# Mutations in a minibinder against a staphylococcal DUF1798 protein

The target is a DUF1798 domain-containing protein from Staphylococcus.

Target sequence: MPNSLLDLNEQIFHRFNLAKEGRVFDFHDEIEPFVHHVDEMMLYLHDKQSQICALPYFNDHKLQQLIKLIEEVSVECHYLSTSKKLFLEKMKVIHHDLTYIQQKGGLPHV

Starting binder sequence: MSKLFEVEFFIRKPYNSGKVRARVAFPNLGIARVGELDEDGIFKVTILDDDDDEVTVVIQVSEEELSDDYHAFRATVEV

This is the structural model for those sequences.
């Protein structure tokens, strides 16, 4: 499993590509454990909430929006039916925001 | 005629104080929605169906399904 949220984001992309190629993921063996791990990784964002929200381009609302997007894509990446356009738009926002937090916040595990 | 939705449901303890947090995925629609369970274990979400009509999906989560920090299950939900 990935050790940072940015590495996790790459795994989300990888699963999305596999799903679009026709891969059917097993709910108990593949989807649930992955989603559970994403939620464990997100504890880091919650633990650092005050530090993140002190950054110039962040506040509580923006952090909640980022968390919601990650929660959505962590599941949506597993289905062939997921809109490529909407998924990629979410992933772009997530990557931008995580990169900003890592670089400007000095948080290496993002 | 009623509509049937296949769902995958993911529940976890709240990160802070508050209600139990949940995701519901609709694999055939390719969407996920995030929300919170109320005190009675009910999750409500409004989606657009294949005809772009708004549909409210209501899911009751049992006490057994809420026993762990993380829980996931599949279901078919009738609306």
């Amino acid at each position: 499993m990935p050790n940072s949220l940015l590495d996790l984001n790459e795994q989300i992309f990888h699963r999305f590509n596999l799903a679009k190629e026709g891969r059917v993921f097993d709910f108990h063996d593949e989807i649930e454990p992955f989603v559970h791990h994403v939620d464990e990784m997100m504890l880091y964002l919650h633990d650092k909430q005050s530090q993140i929200c002190a950054l110039p381009y962040f506040n509580d609302h923006k952090l909640q929006q980022l968390i919601k997007l990650i929660e959505e894509v962590s599941v949506e990446c597993h289905y062939l039916s997921t809109s490529k356009k909407l998924f990629l738009e979410k992933m772009k926002v997530i990557h931008h925001d995580l990169t900003y937090i890592q670089q400007k916040g000095g948080l290496p595990h993002v | 005629m009623s509509k049937l939705f296949e769902v995958e449901f993911f529940i976890r303890k709240p990160y802070n104080s508050g209600k139990v947090r949940a995701r519901v995925a609709f694999p055939n629609l390719g969407i996920a929605r995030v929300g919170e369970l109320d005190e009675d274990g009910i999750f409500k979400v409004t989606i657009l169906d294949d005809d772009d009509d708004e549909v409210t999906v209501v899911i009751q989560v049992s006490e057994e399904e809420l026993s762990d920090d993380y829980h996931a299950f599949r279901a078919t939900v009738e609306v």

All structures and binding outcomes described here are predicted by computation, and none has been measured.

## 1. R12N+Y70W

R12N+Y70W is a better predicted binder than the starting design. In binder strand 6, Tyr70 lies against target His36 and Asp39; the larger Trp70 also covers target Glu32 and Val35 and hydrogen-bonds to Asp39. In strand 1, Asn12 still meets Asp39 but lacks the arginine's salt bridge to target Glu71. The broad indole may outweigh that loss, although neither mutation is tested alone. This mutant becomes the parent sequence.

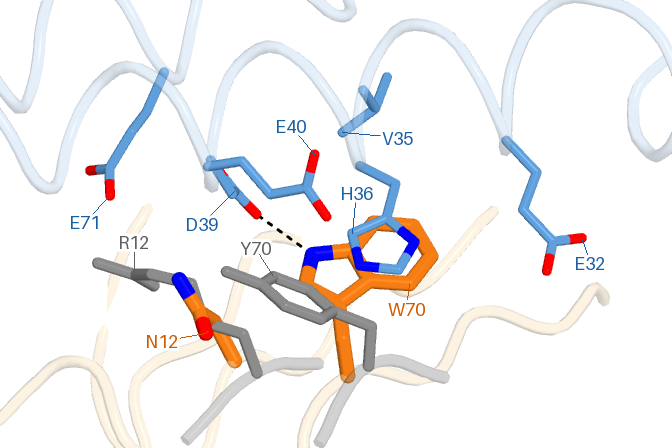
Y70W and R12N beside target Glu32, Val35, His36, Asp39 and Glu71, with old side chains gray, new ones orange and target residues blue. These views use one predicted model apiece and draw its polar contacts as dashes; only those that persist from model to model count as bonds in the text.

## 2. G30A+R74K

G30A+R74K is strongly disfavored by the calculation. In binder strand 3, Ala30 loses the glycine's backbone hydrogen bonds to target Ser81 and Thr82, and those made by binder Pro27 and Ala32 also disappear. Lys74 rests on target Phe27 as arginine does, suggesting that the fault lies with an added methyl group where the chains approach closely.

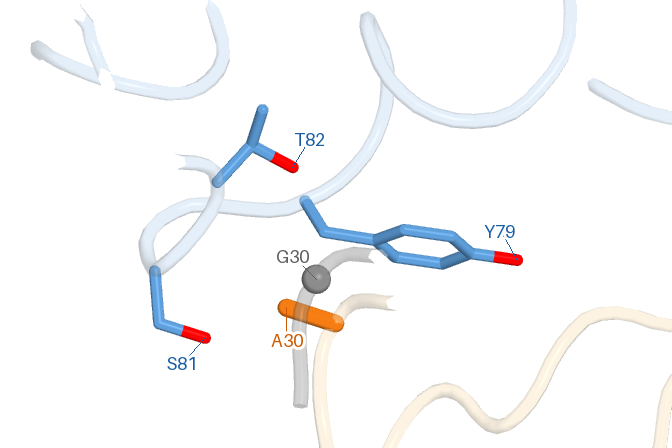
G30A with target Tyr79, Ser81 and Thr82.

## 3. P14K+Y15A+A25G

Predicted affinity is higher for P14K+Y15A+A25G. In the binder loop, Asn16 takes over from Tyr15 against target His46, while Lys14 grazes target Leu43. In strand 2, Gly25 retains little of the alanine's contact with target Val75 and Tyr79. These contacts do not readily explain the gain. The mutations are all carried into the new parent sequence.

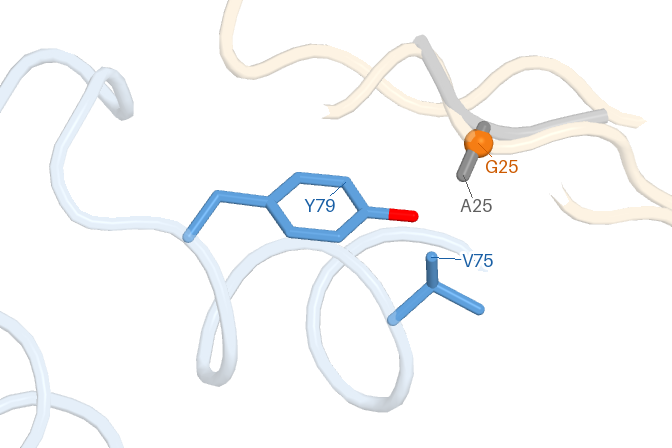
A25G with target Val75 and Tyr79.

## 4. K14R+R33N

K14R+R33N is predicted to be harmless but no improvement, and is not kept. Binder Arg14 lies more fully against target Leu43, while Asn33 gives up a marginal contact with target Glu76. Both positions appear peripheral.

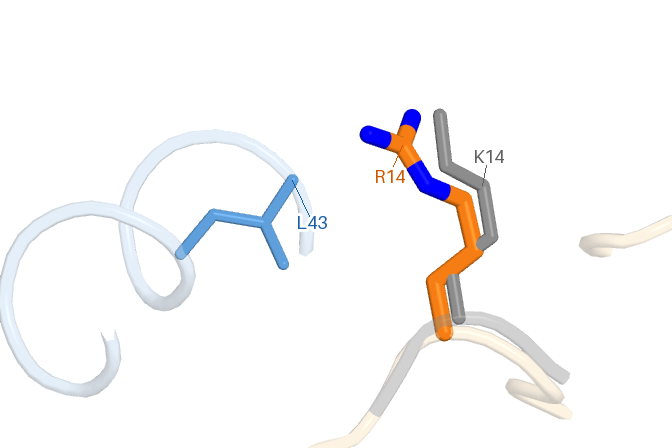
K14R beside target Leu43.

## 5. K14M+A32R

K14M+A32R is a much poorer predicted binder. Met14 spreads over target His36, Asp39, Glu40 and Leu43. In binder strand 3, Arg32 reaches target Tyr79 but loses the alanine's contact with Glu72 and its backbone hydrogen bond to Glu76. A long side chain may keep this strand from seating against the target helix, though Met14 could also contribute.

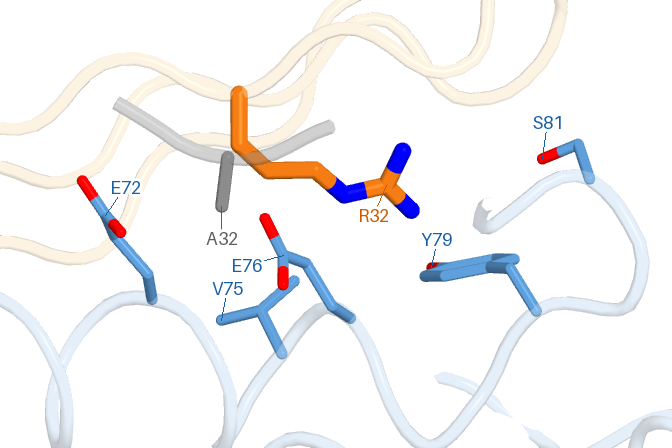
A32R with target Glu72, Val75, Glu76 and Tyr79.

## 6. R21H+F26D

Predicted affinity is far lower with R21H+F26D. In binder strand 2, His21 offers target Glu71 only a hydrogen bond, where arginine supplies packing and a complementary charge. Asp26, like phenylalanine, only brushes target Tyr79. The lost salt bridge is a plausible cause, as is damage to the binder's fold from exchanging an aromatic ring for a carboxylate.

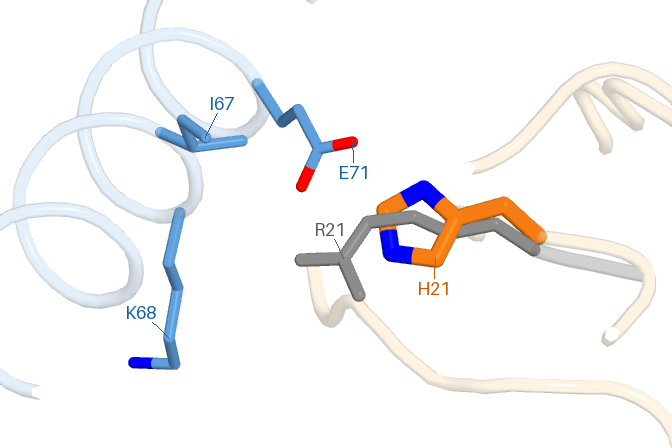
R21H with target Ile67, Lys68 and Glu71.

## 7. N12Y+G30Y+W70N

The calculation strongly disfavors N12Y+G30Y+W70N. Binder Tyr12 gains target Glu40 and Leu43, but Asn70 keeps only His36 from the target patch that tryptophan covers. Tyr30 leans on target Tyr79 and Ser81 without the glycine's backbone hydrogen bonds. As with Ala30, side-chain contact seems a poor substitute for those bonds.

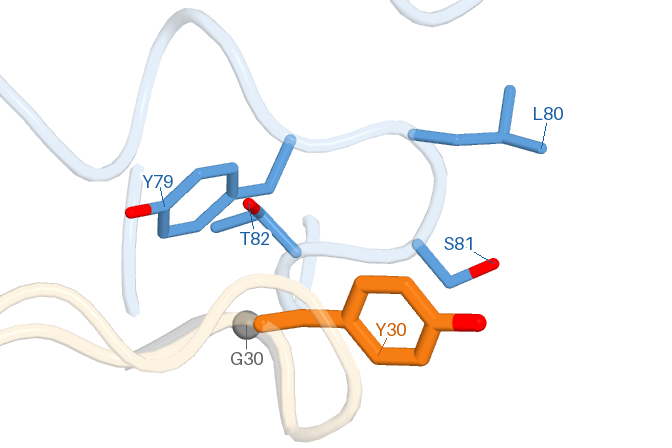
G30Y beside target Tyr79, Leu80, Ser81 and Thr82.

## 8. G25E+A72Q

G25E+A72Q is predicted to be very harmful. The complex cannot be modelled reliably, so its contacts are unknown. In the parent sequence, Gly25 faces target Val75 and Tyr79, and Ala72 meets target Phe27 and Glu32. Larger polar groups may fit badly at either site.

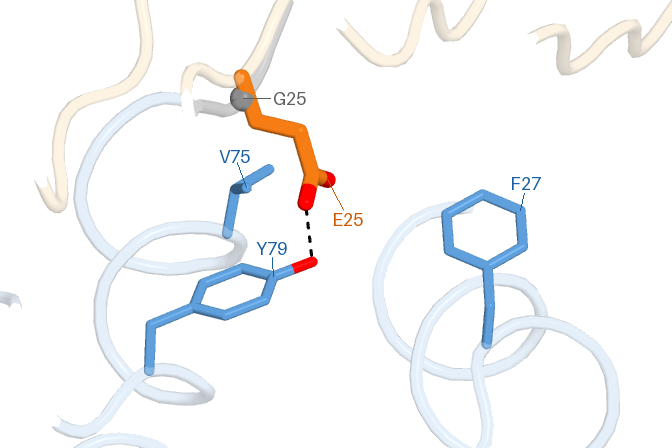
G25E with target Phe27, Val75 and Tyr79.

## 9. F10K+N12S+V34I

F10K+N12S+V34I is a poorer predicted binder. Phe10, in binder strand 1, covers a hydrophobic patch of target Phe27, Ile31, Val35 and Val75. Of these, Lys10 keeps only Val35, turning instead to a hydrogen bond with target His36 and a salt bridge with Asp39. Ser12 loosens contact with Asp39, and Ile34 loses target Lys68. The new polar interactions apparently fail to repay the lost packing.

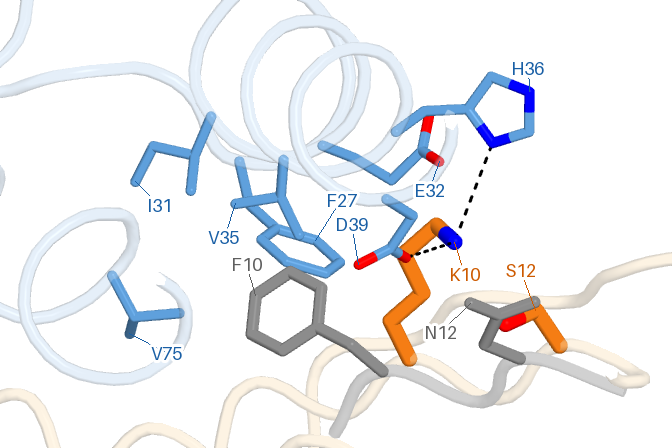
F10K and N12S with target Phe27, Ile31, Val35, His36, Asp39 and Val75.

## 10. F10D+R21N+N28V

Predicted affinity is lower for F10D+R21N+N28V. Binder Asp10 abandons the hydrophobic patch and brings a negative charge near target Glu32 and Asp39, while Asn21 no longer engages target Glu71. Both mutations seem ill suited to this acidic surface. In the binder loop, Val28 skims target Ser81 much as asparagine does.

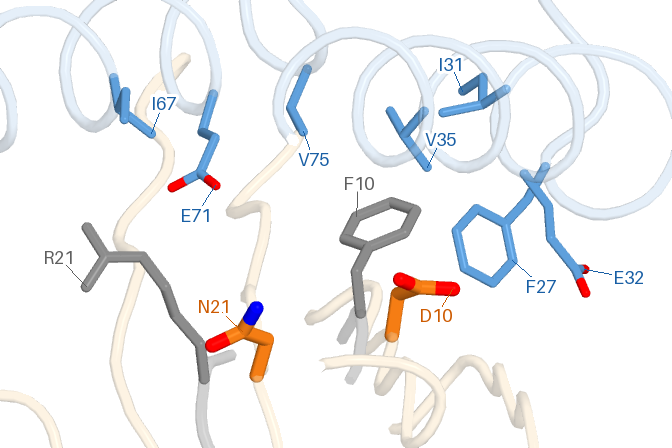
F10D and R21N with target Phe27, Ile31, Glu32, Val35, Glu71 and Val75.

## 11. F10R+G30V

F10R+G30V is heavily disfavored by the calculation, which finds no dependable arrangement of the chains. The binder gives up both the ring that covers the hydrophobic patch and the glycine that bonds to target Ser81 and Thr82. Either loss could be responsible.

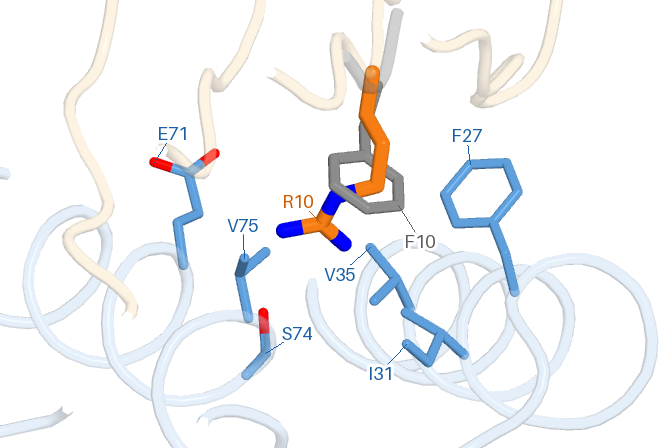
F10R, laid onto the pose of the parent sequence, with target Phe27, Ile31, Val35 and Val75.

## 12. E8N+N12S+D50E

E8N+N12S+D50E leaves predicted affinity about the same and is not adopted. In binder strand 1, Asn8 loses packing with target Tyr79 but preserves the hydrogen bond to it and the contact with Phe27, so a charge seems unnecessary here. Ser12 hydrogen-bonds to target Asp39, and binder position 50 makes no lasting contact in either form.

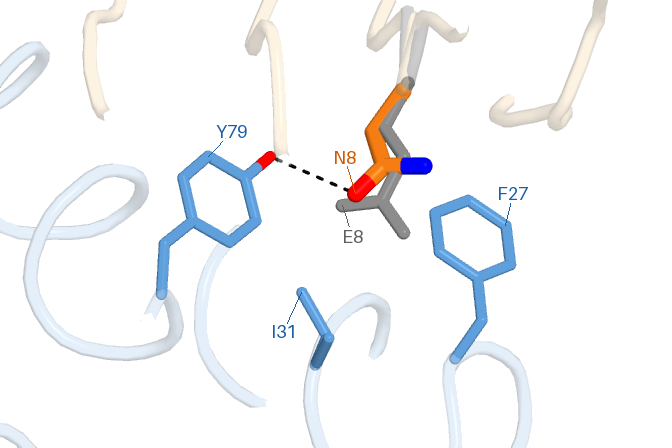
E8N with target Phe27, Ile31 and Tyr79.

## 13. N16W+F73L

The calculation neither favors nor disfavors N16W+F73L. From the binder loop, Trp16 keeps target His46, adds Met42 and Ile67, and hydrogen-bonds to Gln64. Binder Leu73, like phenylalanine, hardly meets target Phe27. A wider footprint thus need not raise predicted affinity, and the parent sequence stands.

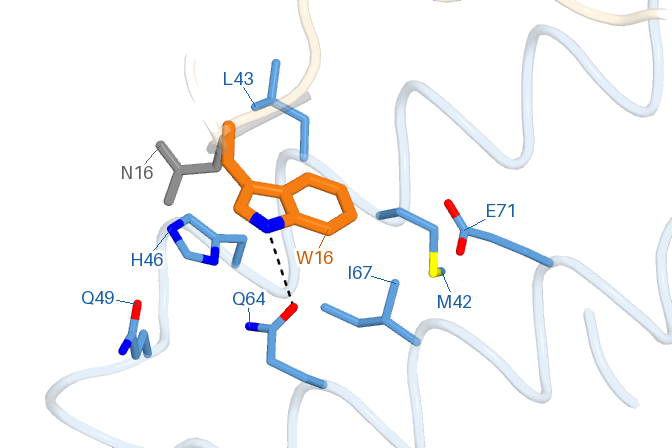
N16W with target Met42, His46, Gln64 and Ile67.

## 14. N16A+R23H+G25N

N16A+R23H+G25N is a far poorer predicted binder. In strand 2, His23 still hydrogen-bonds to the backbone of target Glu71, but trades the arginine's salt bridge with Asp39 for a hydrogen bond and loses Ser74. Asn25 presses on target Val75, binder Gly30 loses its bond to target Thr82, and Ala16 retains target His46. The missing charge, crowding at binder position 25, or both may explain the drop.

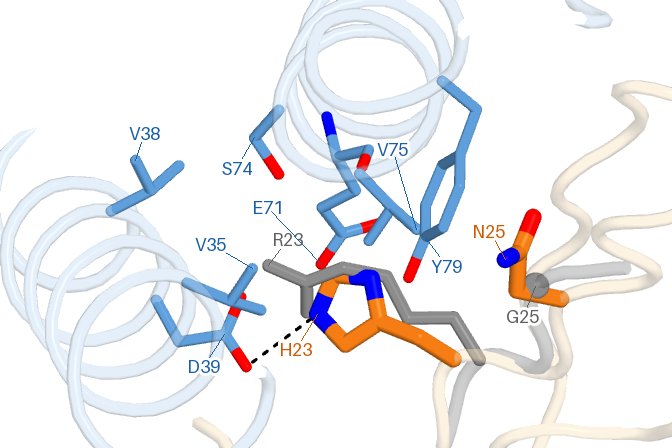
R23H and G25N with target Val35, Asp39, Glu71, Ser74 and Val75.

## 15. I31L+R74K

I31L+R74K is predicted to be harmless, with no gain, and is not retained. Binder Leu31 stays at the fringe of target Glu76 and Tyr79, and Lys74 maintains contact with target Phe27. Tolerance of R74K here points to G30A as the damaging mutation in mutant 2.

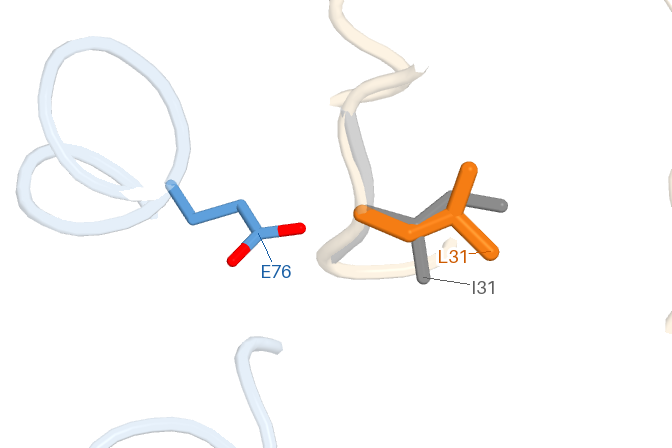
I31L beside target Glu76.

## 16. E8K+R21F+F26I

With E8K+R21F+F26I, predicted affinity is much lower. Binder Lys8 keeps target Phe27 but loses both packing and hydrogen bonding with Tyr79, which Ile26 only grazes. Phe21 forfeits the salt bridge to target Glu71. A new bridge from binder Arg33 to target Glu76 appears insufficient to compensate.

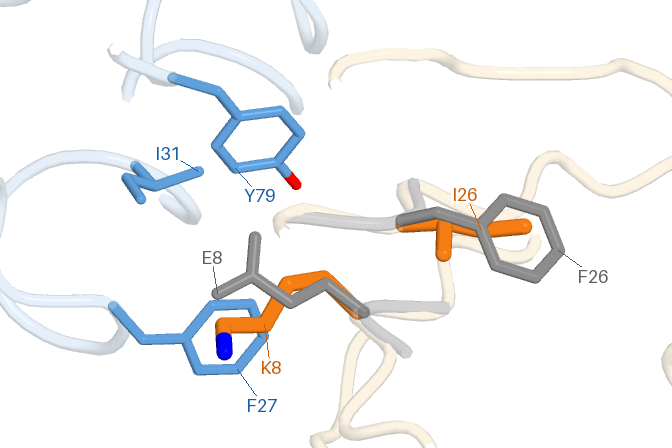
E8K and F26I with target Phe27, Ile31 and Tyr79.

## 17. N12K+V34H

N12K+V34H is predicted to be harmful. Binder Lys12 forms salt bridges with target Asp39 and Glu71, and His34, in strand 3, exchanges packing against Glu71 for a hydrogen bond and reaches target Glu72. Meanwhile, binder Asn16, Arg21 and Ala32 lose packing with target His46, Glu71 and Glu72, respectively. The new side chains may be competing with their neighbors for the same partners.

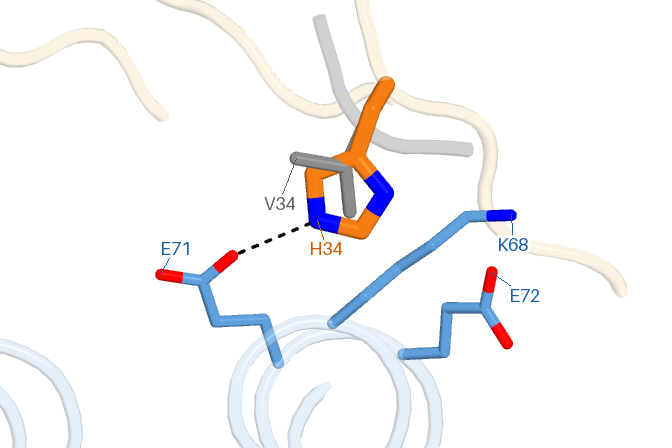
V34H with target Lys68, Glu71 and Glu72.

## 18. F10A+N12Q+R74S

F10A+N12Q+R74S is sharply disfavored by the calculation. Binder Ala10 falls short of the hydrophobic patch, whereas Gln12 and Ser74 still meet target Asp39 and Phe27, respectively. Removal of the phenyl ring is the likeliest cause, consistent with every other mutant that replaces Phe10.

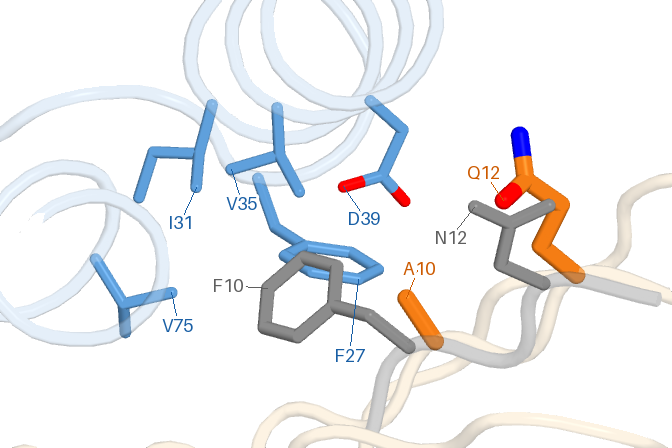
F10A and N12Q with target Phe27, Ile31, Val35, Asp39 and Val75.

## Final design and preferences of the target

The best predicted binder is mutant 3, which carries R12N+P14K+Y15A+A25G+Y70W relative to the start and has a confidently modelled interface.

Final sequence: MSKLFEVEFFINKKANSGKVRARVGFPNLGIARVGELDEDGIFKVTILDDDDDEVTVVIQVSEEELSDDWHAFRATVEV

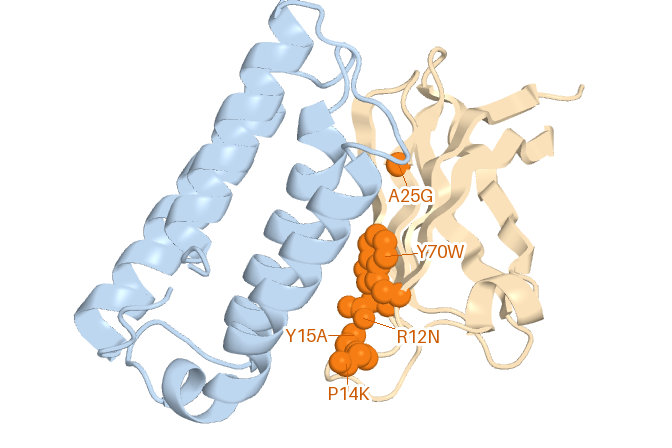
The final complex, with the target pale blue, the binder pale orange and side chains that differ from the start as orange spheres.

Because mutations come in groups, preferences at single positions are inferences. The predictions favor aromatic coverage of the target helices, with binder Phe10 on target Phe27, Ile31, Val35 and Val75, and binder Trp70 across target Glu32, Val35, His36 and Asp39. They also favor long, positive side chains at binder positions 21 and 23, where arginines pair with target Glu71 and Asp39, respectively. Glutamate or asparagine at binder position 8 supplies a hydrogen bond to target Tyr79, and a small polar residue suits position 12.

Where the chains come closest, the predictions favor small residues. Binder Gly30 and Ala32, together with Pro27, make backbone hydrogen bonds to target Ser81, Thr82 and Glu76, and binder position 25 accommodates glycine or alanine. The changes to avoid are added bulk at binder positions 25, 30 and 32, a charged or very small residue at 10, and loss of the arginine at 21 or 23. Extra contact from binder loop positions 14 and 16 brings no predicted benefit over the final design.